# Side-chain changes in a minibinder against a bacterial c-type cytochrome

Target, a bacterial c-type cytochrome: MNTPMKIAGALLASLVSLAAWAQGGDAEIRHGRYLIQTSGCNDCHTPGYMQKDGQVAESEWLTGDAMGWHGPWGTTYPANLRQLVQQMDETTWLKRVRQPMRPPMPAPSLRAMSDADLKAIYHYVRSLGAKGQAAPAYVPPGGQVATPYLDLTPKNLPVQVAQ

Starting design, a 91-residue minibinder: NKFLKDIHNRYLKMAQKPLNEAEFMVVAKVAAMLIQILKSLEDPEERAELRRDLYELLDAIKKSIEQTDDPEMKAEMTEIYNIQKERLDNA

Predicted starting complex, target first:
Amino acid sequence: MNTPMKIAGALLASLVSLAAWAQGGDAEIRHGRYLIQTSGCNDCHTPGYMQKDGQVAESEWLTGDAMGWHGPWGTTYPANLRQLVQQMDETTWLKRVRQPMRPPMPAPSLRAMSDADLKAIYHYVRSLGAKGQAAPAYVPPGGQVATPYLDLTPKNLPVQVAQ
Amino acid sequence: NKFLKDIHNRYLKMAQKPLNEAEFMVVAKVAAMLIQILKSLEDPEERAELRRDLYELLDAIKKSIEQTDDPEMKAEMTEIYNIQKERLDNA
């Protein structure tokens, strides 16, 4: 009866290891979800989120938005994060989110997040699976904008006094 | 605040005509953002002025809903309006 007990013992050890690994991953997923909700990622990266005061089903989160943010920087579009995380590994994600970003993305906030927090975000967003299309490409100042956009261009600025 | 007034007036002008779905979502996002600013204003005169402007903007949104025939689109627009109206009433 040694062979059945050795097989059962190996299976139990494997199941316990898988459960422990899954439980650690589950805690990271919950932490990533919390960070997404509390850091304002949905406000821009989830269509309708502001308009519905956050009452958007989780299955619809973080697909990016084709509504542009227009200002002196040109026109920027919130990326489809669910597509983006499928295109890169964890290390590449950490490098990407620490790069300079265009308004209105709050680059200083991302730089202040710990590696553990950014990894939690990556794994949470990855757990949602791919959905939707890539967001439109950045349009530099003076470029033609074909999409709807929110115009944040300052008006009535003070007249600059010449020297 | 001149900057807030300029943003409000721009999108109120846009809402003077029936809005298609994309225009509605832009105007509704502006309304949501301005209601959040209202909640943080301390000056009573600024609050009262912005509140009046926001009710005017929501009325324009409501007119767009009334002119929308697609039932699914109308239901989504109505959901958004009701959420923002309640937020404004409680602000």

The site consisted of target M50 to Q55, target D65 and M67, and a strand with flanking loops from target P148 to N156. Binder helix 1 met the strand and the loop after it, helix 2 lay across target M50, Q51 and M67, and helix 4 faced target K52 and its neighbours.

None of these binders was made or assayed, and all structures and binding outcomes were computed. Each candidate was compared with the incumbent, the best design up to that point. Residues not labelled as the target's belong to the binder.

## Y11→N and I83→V

Y11 had hydrogen-bonded to the backbone of target D151, while I83 had rested against target K52 and Q55. In brief, predicted binding with Y11→N and I83→V was far worse. The candidate could not be placed reliably on the target. Both side chains were shortened, so lost reach was a plausible cause, though neither could be singled out.

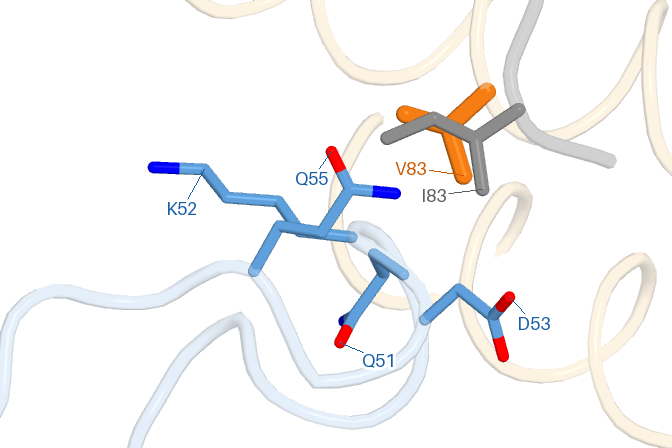
I83→V beside target Q51, K52, D53 and Q55, with the old side chain gray, the new one orange and target residues blue. Only one of the repeated predictions is pictured each time, with dashes for its possible hydrogen bonds; the text counts only contacts that most of the models share.

## R10→Y and R87→N

R10 had engaged target D151 through packing, a salt bridge and a hydrogen bond to its backbone, and R87 had paired with target D53. Together, R10→Y and R87→N seemed to hurt predicted binding severely. No dependable complex emerged, but removing the positive partners of these aspartates may have been responsible.

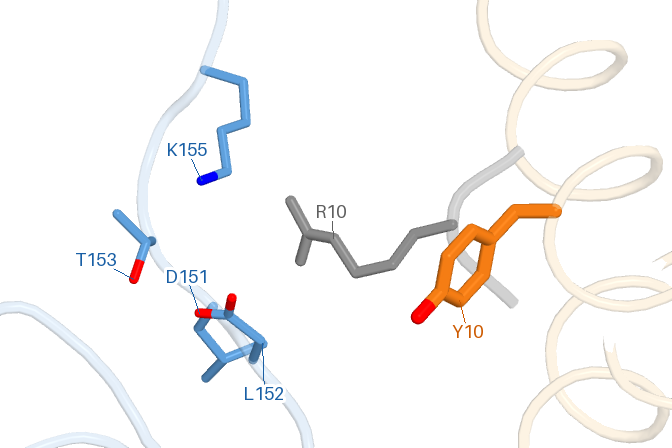
R10→Y with target D151, L152, T153 and K155.

## R10→D and E79→K

R10→D and E79→K reversed the charges of residues that had touched target D151 and K52, respectively. Judged against the incumbent, the modelled hold was looser. D10 found no lasting partner, K79 only grazed target Q55, and Y11 lost its hydrogen bond. Repulsion between D10 and target D151 may have pushed helix 1 from the strand.

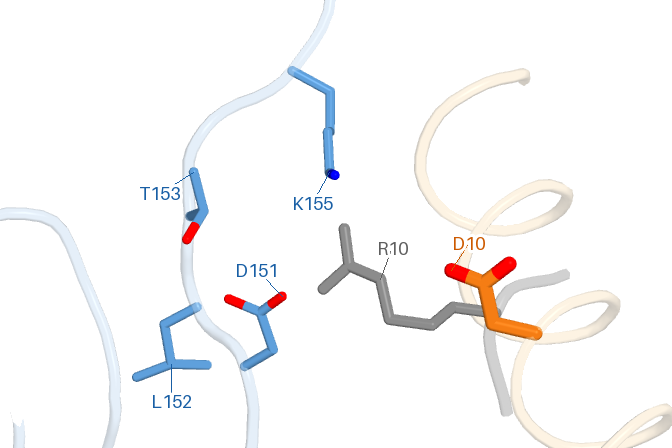
R10→D with target D151, L152, T153 and K155.

## R10→H and Y11→R

R10→H and Y11→R replaced adjacent residues that had both bonded to the backbone of target D151. The prediction, put simply, was much worse. With no trustworthy placement to inspect, it could only be inferred that an arginine one position along the helix did not substitute for the original pair.

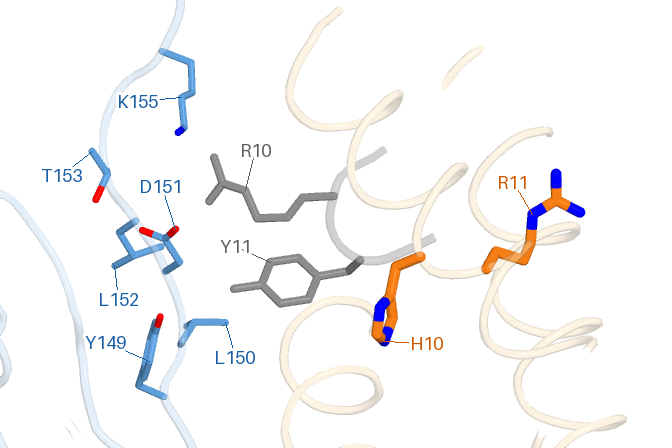
R10→H and Y11→R, laid onto the incumbent's pose, with target Y149 to T153 and K155.

## D6→G and M33→R

D6 had hydrogen-bonded to target N156, and M33 had lain against target M50. The combination of D6→G and M33→R appeared to help predicted binding, and both were carried forward.

G6 made no persistent contact, while R33 stayed against target M50, as arginine's long aliphatic stem allows. Elsewhere, R10 gained a hydrogen bond to the backbone of target T153, and V26 and V30 reached target L150. Closer seating along the strand may have explained the gain.

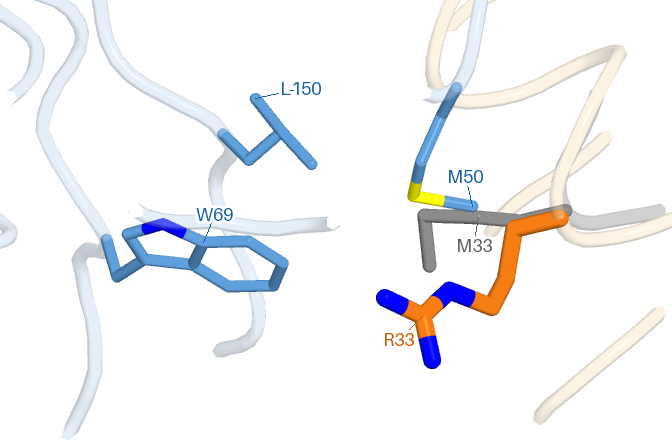
M33→R with target M50, W69 and L150.

## R10→K and Q36→V

R10 had been bonding to the backbone of target D151 and T153, whereas Q36 had no regular partner. With R10→K and Q36→V, the computed hold was far looser than the incumbent's. K10 kept the salt bridge to target D151 but not the backbone bonds or packing. This suggested that arginine's broad guanidinium group offered more than charge, although V36, which made no stable contact, could also have contributed.

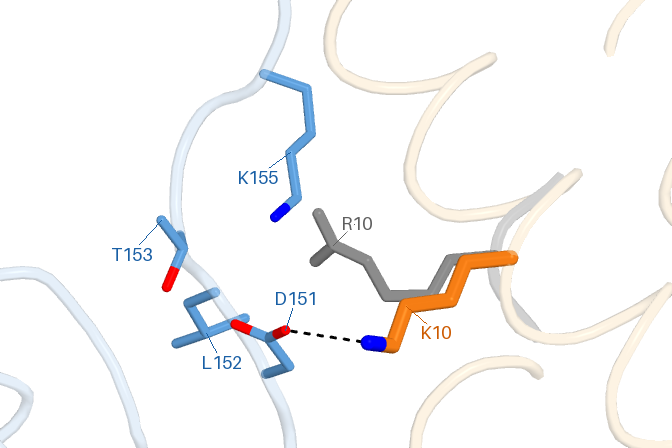
R10→K with target D151, L152, T153 and K155.

## A32→L and E76→Y

A32 had sat against target M50, and E76 had only brushed target K52. In short, A32→L with E76→Y was predicted to be far worse. The binding arrangement was left uncertain. Leucine may have crowded a space suited to alanine, but its effect was inseparable from the tyrosine's.

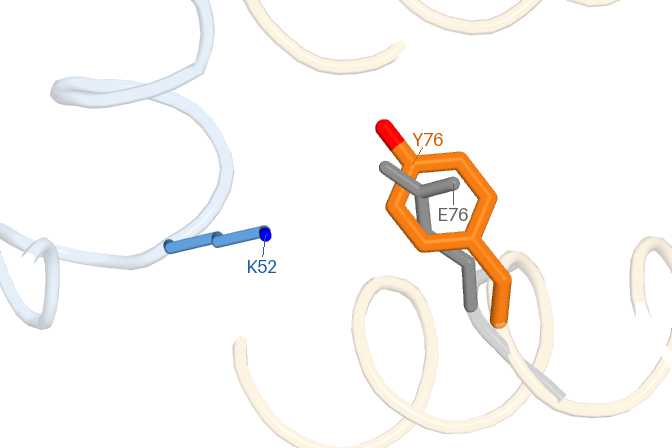
E76→Y, laid onto the incumbent's pose, with target K52.

## R10→Y and M25→T

R10 had engaged target D151 and T153, and M25 had met target Q51 through packing and a backbone hydrogen bond. R10→Y with M25→T appeared to damage predicted binding greatly, and no reliable pose resulted. Tyrosine cannot form arginine's salt bridge, and β-branched threonine is shorter and less suited to a helix than methionine, so either could have mattered.

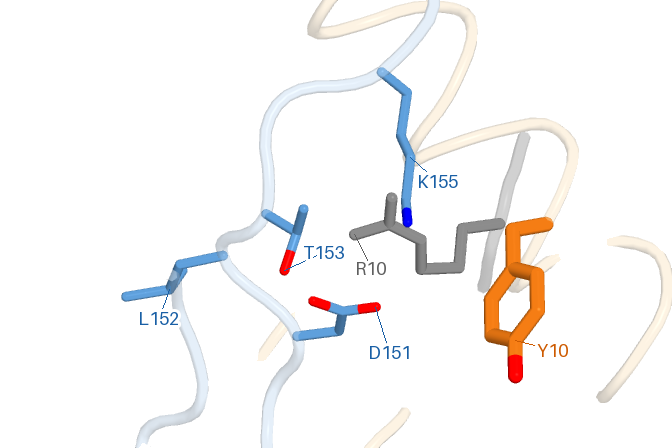
R10→Y with target D151, L152, T153 and K155.

## V26→I and K29→H

V26 and K29 had both touched target M67 and L150, with K29 also lying across target M50 and Q51. Relative to the incumbent, V26→I with K29→H gave a much looser modelled grip.

I26 added contacts with target P148 and Y149, H29 touched target M50, Q51 and W69, and R33 gained a salt bridge to target D43. These gains did not explain the outcome, although lysine's charge and flexibility may have been missed.

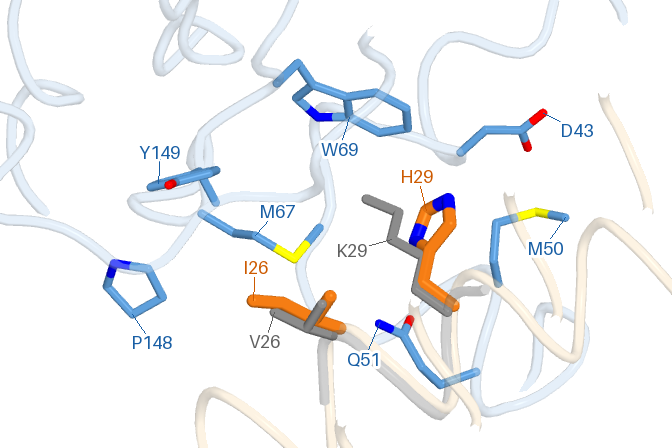
K29→H and V26→I with target D43, M50, Q51, M67, W69, P148 and Y149.

## A32→K and Q36→F

A32→K enlarged the residue facing target M50, and Q36→F put a ring where there had been no steady contact. The computed verdict was much worse, and the candidate found no convincing position. As with leucine, a bulky residue at 32 may have obstructed close approach, though again it had not been changed alone.

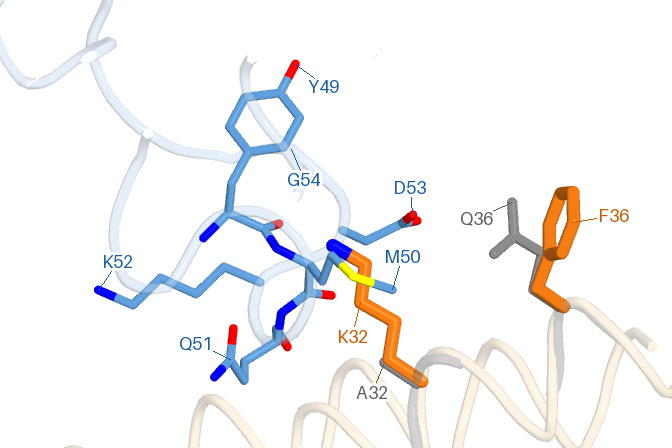
A32→K and Q36→F, laid onto the incumbent's pose, with target Y49 to G54.

## G6→D

G6 had lacked a consistent target contact, and G6→D restored the starting residue. This change seemed to help predicted binding and was retained. D6 now lay against target K155, where opposite charges may have been favorable; replacing glycine may also have steadied the helix. The new incumbent differed from the start only by M33→R, which indicated that arginine had been useful in that setting.

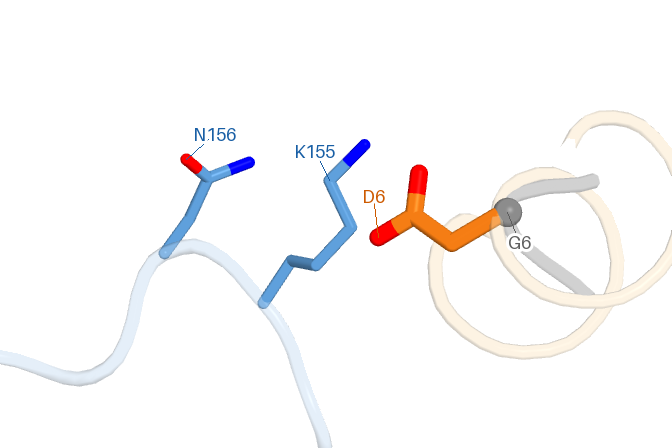
G6→D with target K155 and N156.

## F3→R and K29→R

F3 had rested on target P154. K29 had contacted target M50, Q51, M67 and L150 and formed a salt bridge with target D65. Against the incumbent, the expected hold with F3→R and K29→R was far weaker.

R3 had no lasting partner, and R29 bonded to the backbone of target D43 and reached target W69. Although E79 came against target K52, I7 left target L152 and R10 lost its backbone bonds. Loosening of helix 1, through either change, was a likely cause.

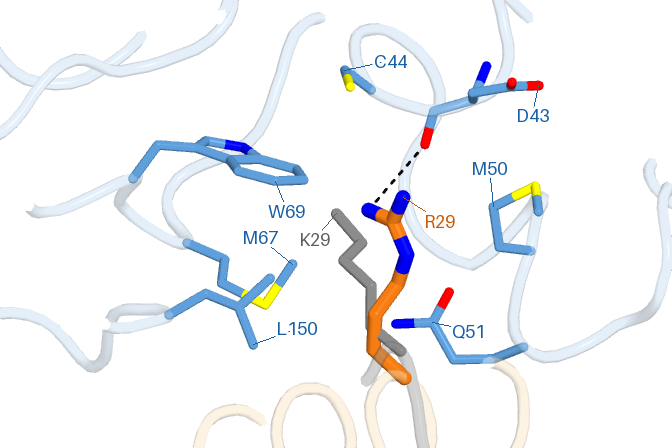
K29→R with target D43, C44, M50, Q51, M67, W69 and L150.

## Y11→A and K29→T

Y11 had bonded to the backbone of target D151, and K29 had spanned target M50, Q51, D65, M67 and L150. Summed up, the prediction for Y11→A with K29→T was far worse. No credible complex was obtained, but both replacements were probably too short to maintain those interactions.

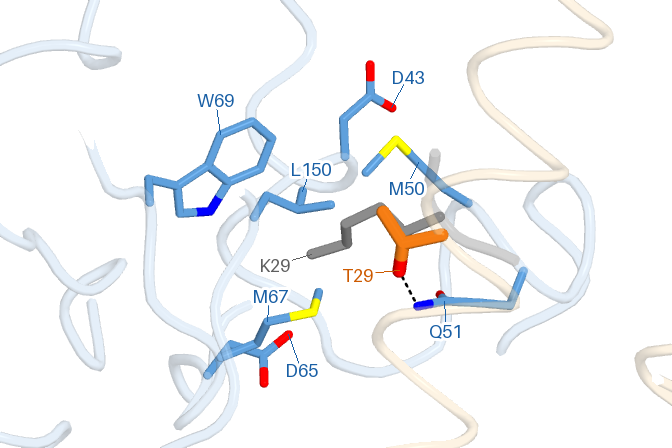
K29→T with target D43, M50, Q51, D65, M67, W69 and L150.

## A28→Q and I80→T

A28 and I80 had both pressed against target Q51, and I80 also against target K52. A28→Q with I80→T seemed to harm predicted binding substantially, leaving the pose unresolved. Added bulk at 28 or reduced nonpolar surface at 80 could have spoiled the fit around target Q51.

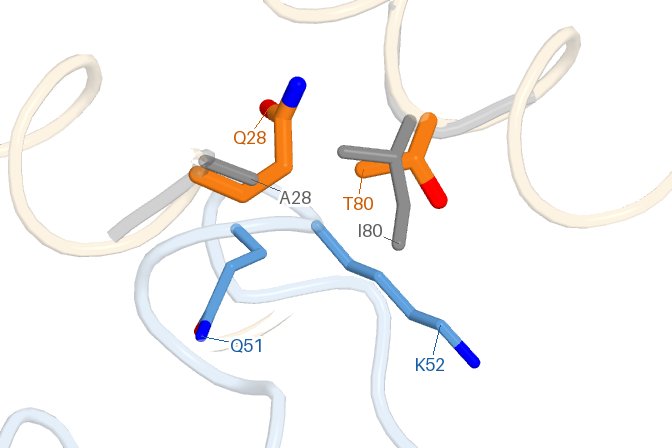
I80→T and A28→Q, laid onto the incumbent's pose, with target Q51 and K52.

## K2→R and Q36→K

K2 had only skimmed target N156, and Q36 had remained unpartnered. Judged against the incumbent, K2→R with Q36→K gave a firmer predicted hold, and both were kept. R2 remained marginal, whereas K36 formed a salt bridge with target D43. That new charge pair was the likelier explanation, although no candidate isolated it.

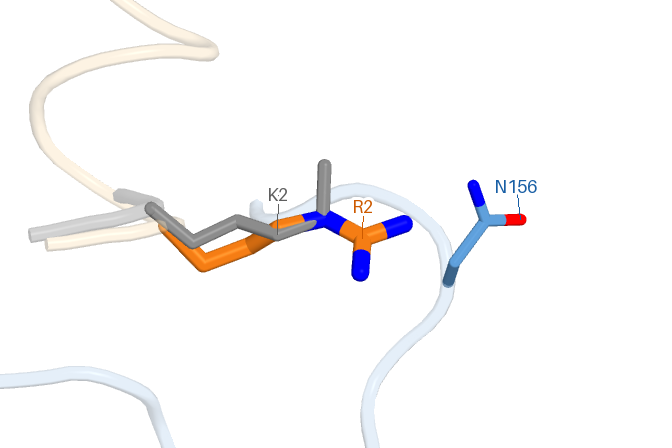
K2→R with target N156.

## Y11→K and M25→Q

Y11 had hydrogen-bonded to the backbone of target D151, and M25 had lain along target Q51. Put briefly, Y11→K with M25→Q was computed to be much worse. The placement was too uncertain to interpret, but flexible polar residues may have been poor substitutes for an aromatic ring and a nonpolar chain.

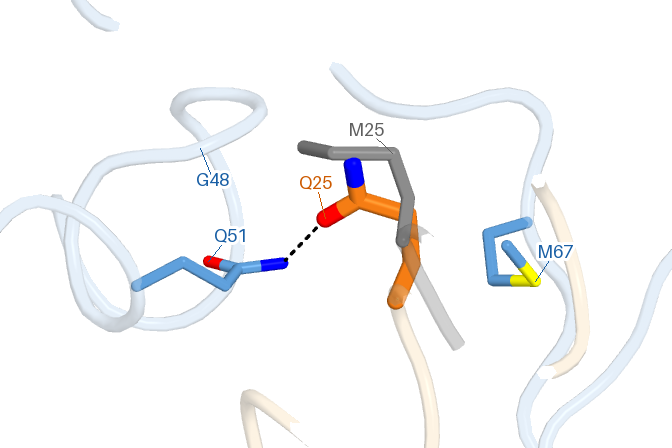
M25→Q with target G48, Q51 and M67.

## V30→I and R33→M

V30 had touched target L150, and R33 target M50. V30→I with R33→M appeared to benefit predicted binding, and this candidate became the incumbent.

I30 stayed on target L150, while M33 covered target M50 and W69. K29 gave up target D65 and M67 and bonded to the backbone of target D43; I83 reached target D53, and V26 left target L150. Fuller nonpolar packing was a plausible reason. Since arginine had helped earlier, any advantage of methionine may have depended on I30 or K36.

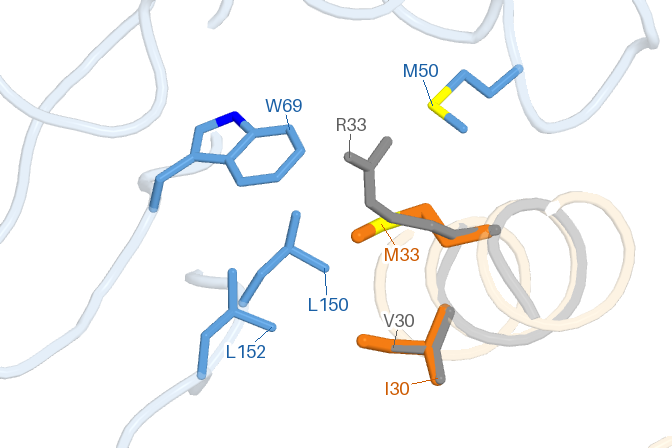
R33→M and V30→I with target M50, W69, L150 and L152.

## Y11→N and I30→L

Y11 had kept its bond to the backbone of target D151, and I30 had adjoined target L150. With Y11→N and I30→L, the modelled hold was far looser than the incumbent's. L30 still met target L150 and K29 regained target D65, but N11 made no stable contact and R10 no longer rested on target D151. Loss of the tyrosine was thus the more probable cause.

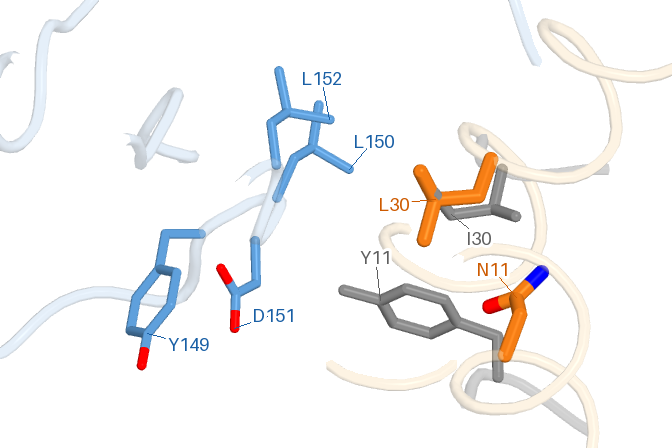
I30→L and Y11→N with target Y149, L150, D151 and L152.

## The design carrying K2→R, V30→I and Q36→K

The best design retained K2→R, V30→I and Q36→K, with positions 6 and 33 back at their starting residues. Its complex was modelled with confidence, and it was predicted to bind far better than the starting design.

Final sequence: NRFLKDIHNRYLKMAQKPLNEAEFMVVAKIAAMLIKILKSLEDPEERAELRRDLYELLDAIKKSIEQTDDPEMKAEMTEIYNIQKERLDNA

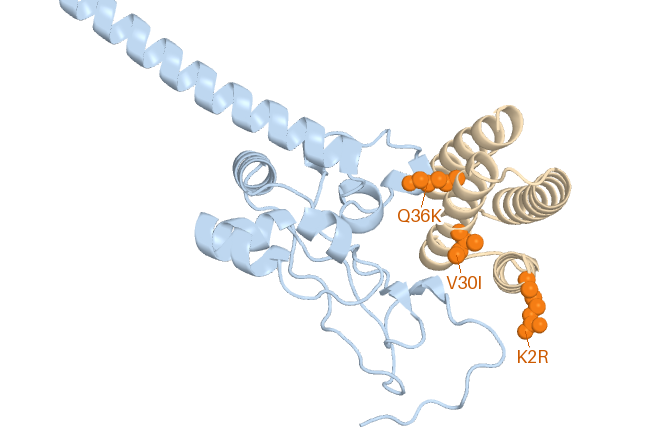
The whole final complex, with the target pale blue, the binder pale orange and side chains differing from the start as orange spheres.

On helix 1, the predictions favored R10 and Y11 bonding to the target backbone around D151, with nonpolar F3 and I7 against target P154 and L152, and aspartate over glycine at 6. On helix 2, they favored small residues at 28 and 32, lysine at 29, and nonpolar side chains at 25, 26, 30 and 33 over target M50, Q51, M67, W69 and L150, although arginine also served at 33. Complementary charges surrounded this patch: K36 paired with target D43, E76 with target K52, and R87 with target D53. On helix 4, I80 and I83 supplied packing, while Q84, never varied, bonded to the backbone of target M50 and Q51.

The predictions disfavored candidates that replaced R10, Y11 or K29, even conservatively, enlarged A28 or A32, made M25 polar, or shortened I80, I83 or R87. Because those changes came in pairs, the case for avoiding them was strongest at positions 10, 11 and 29, where varied replacements consistently accompanied weaker predicted binding.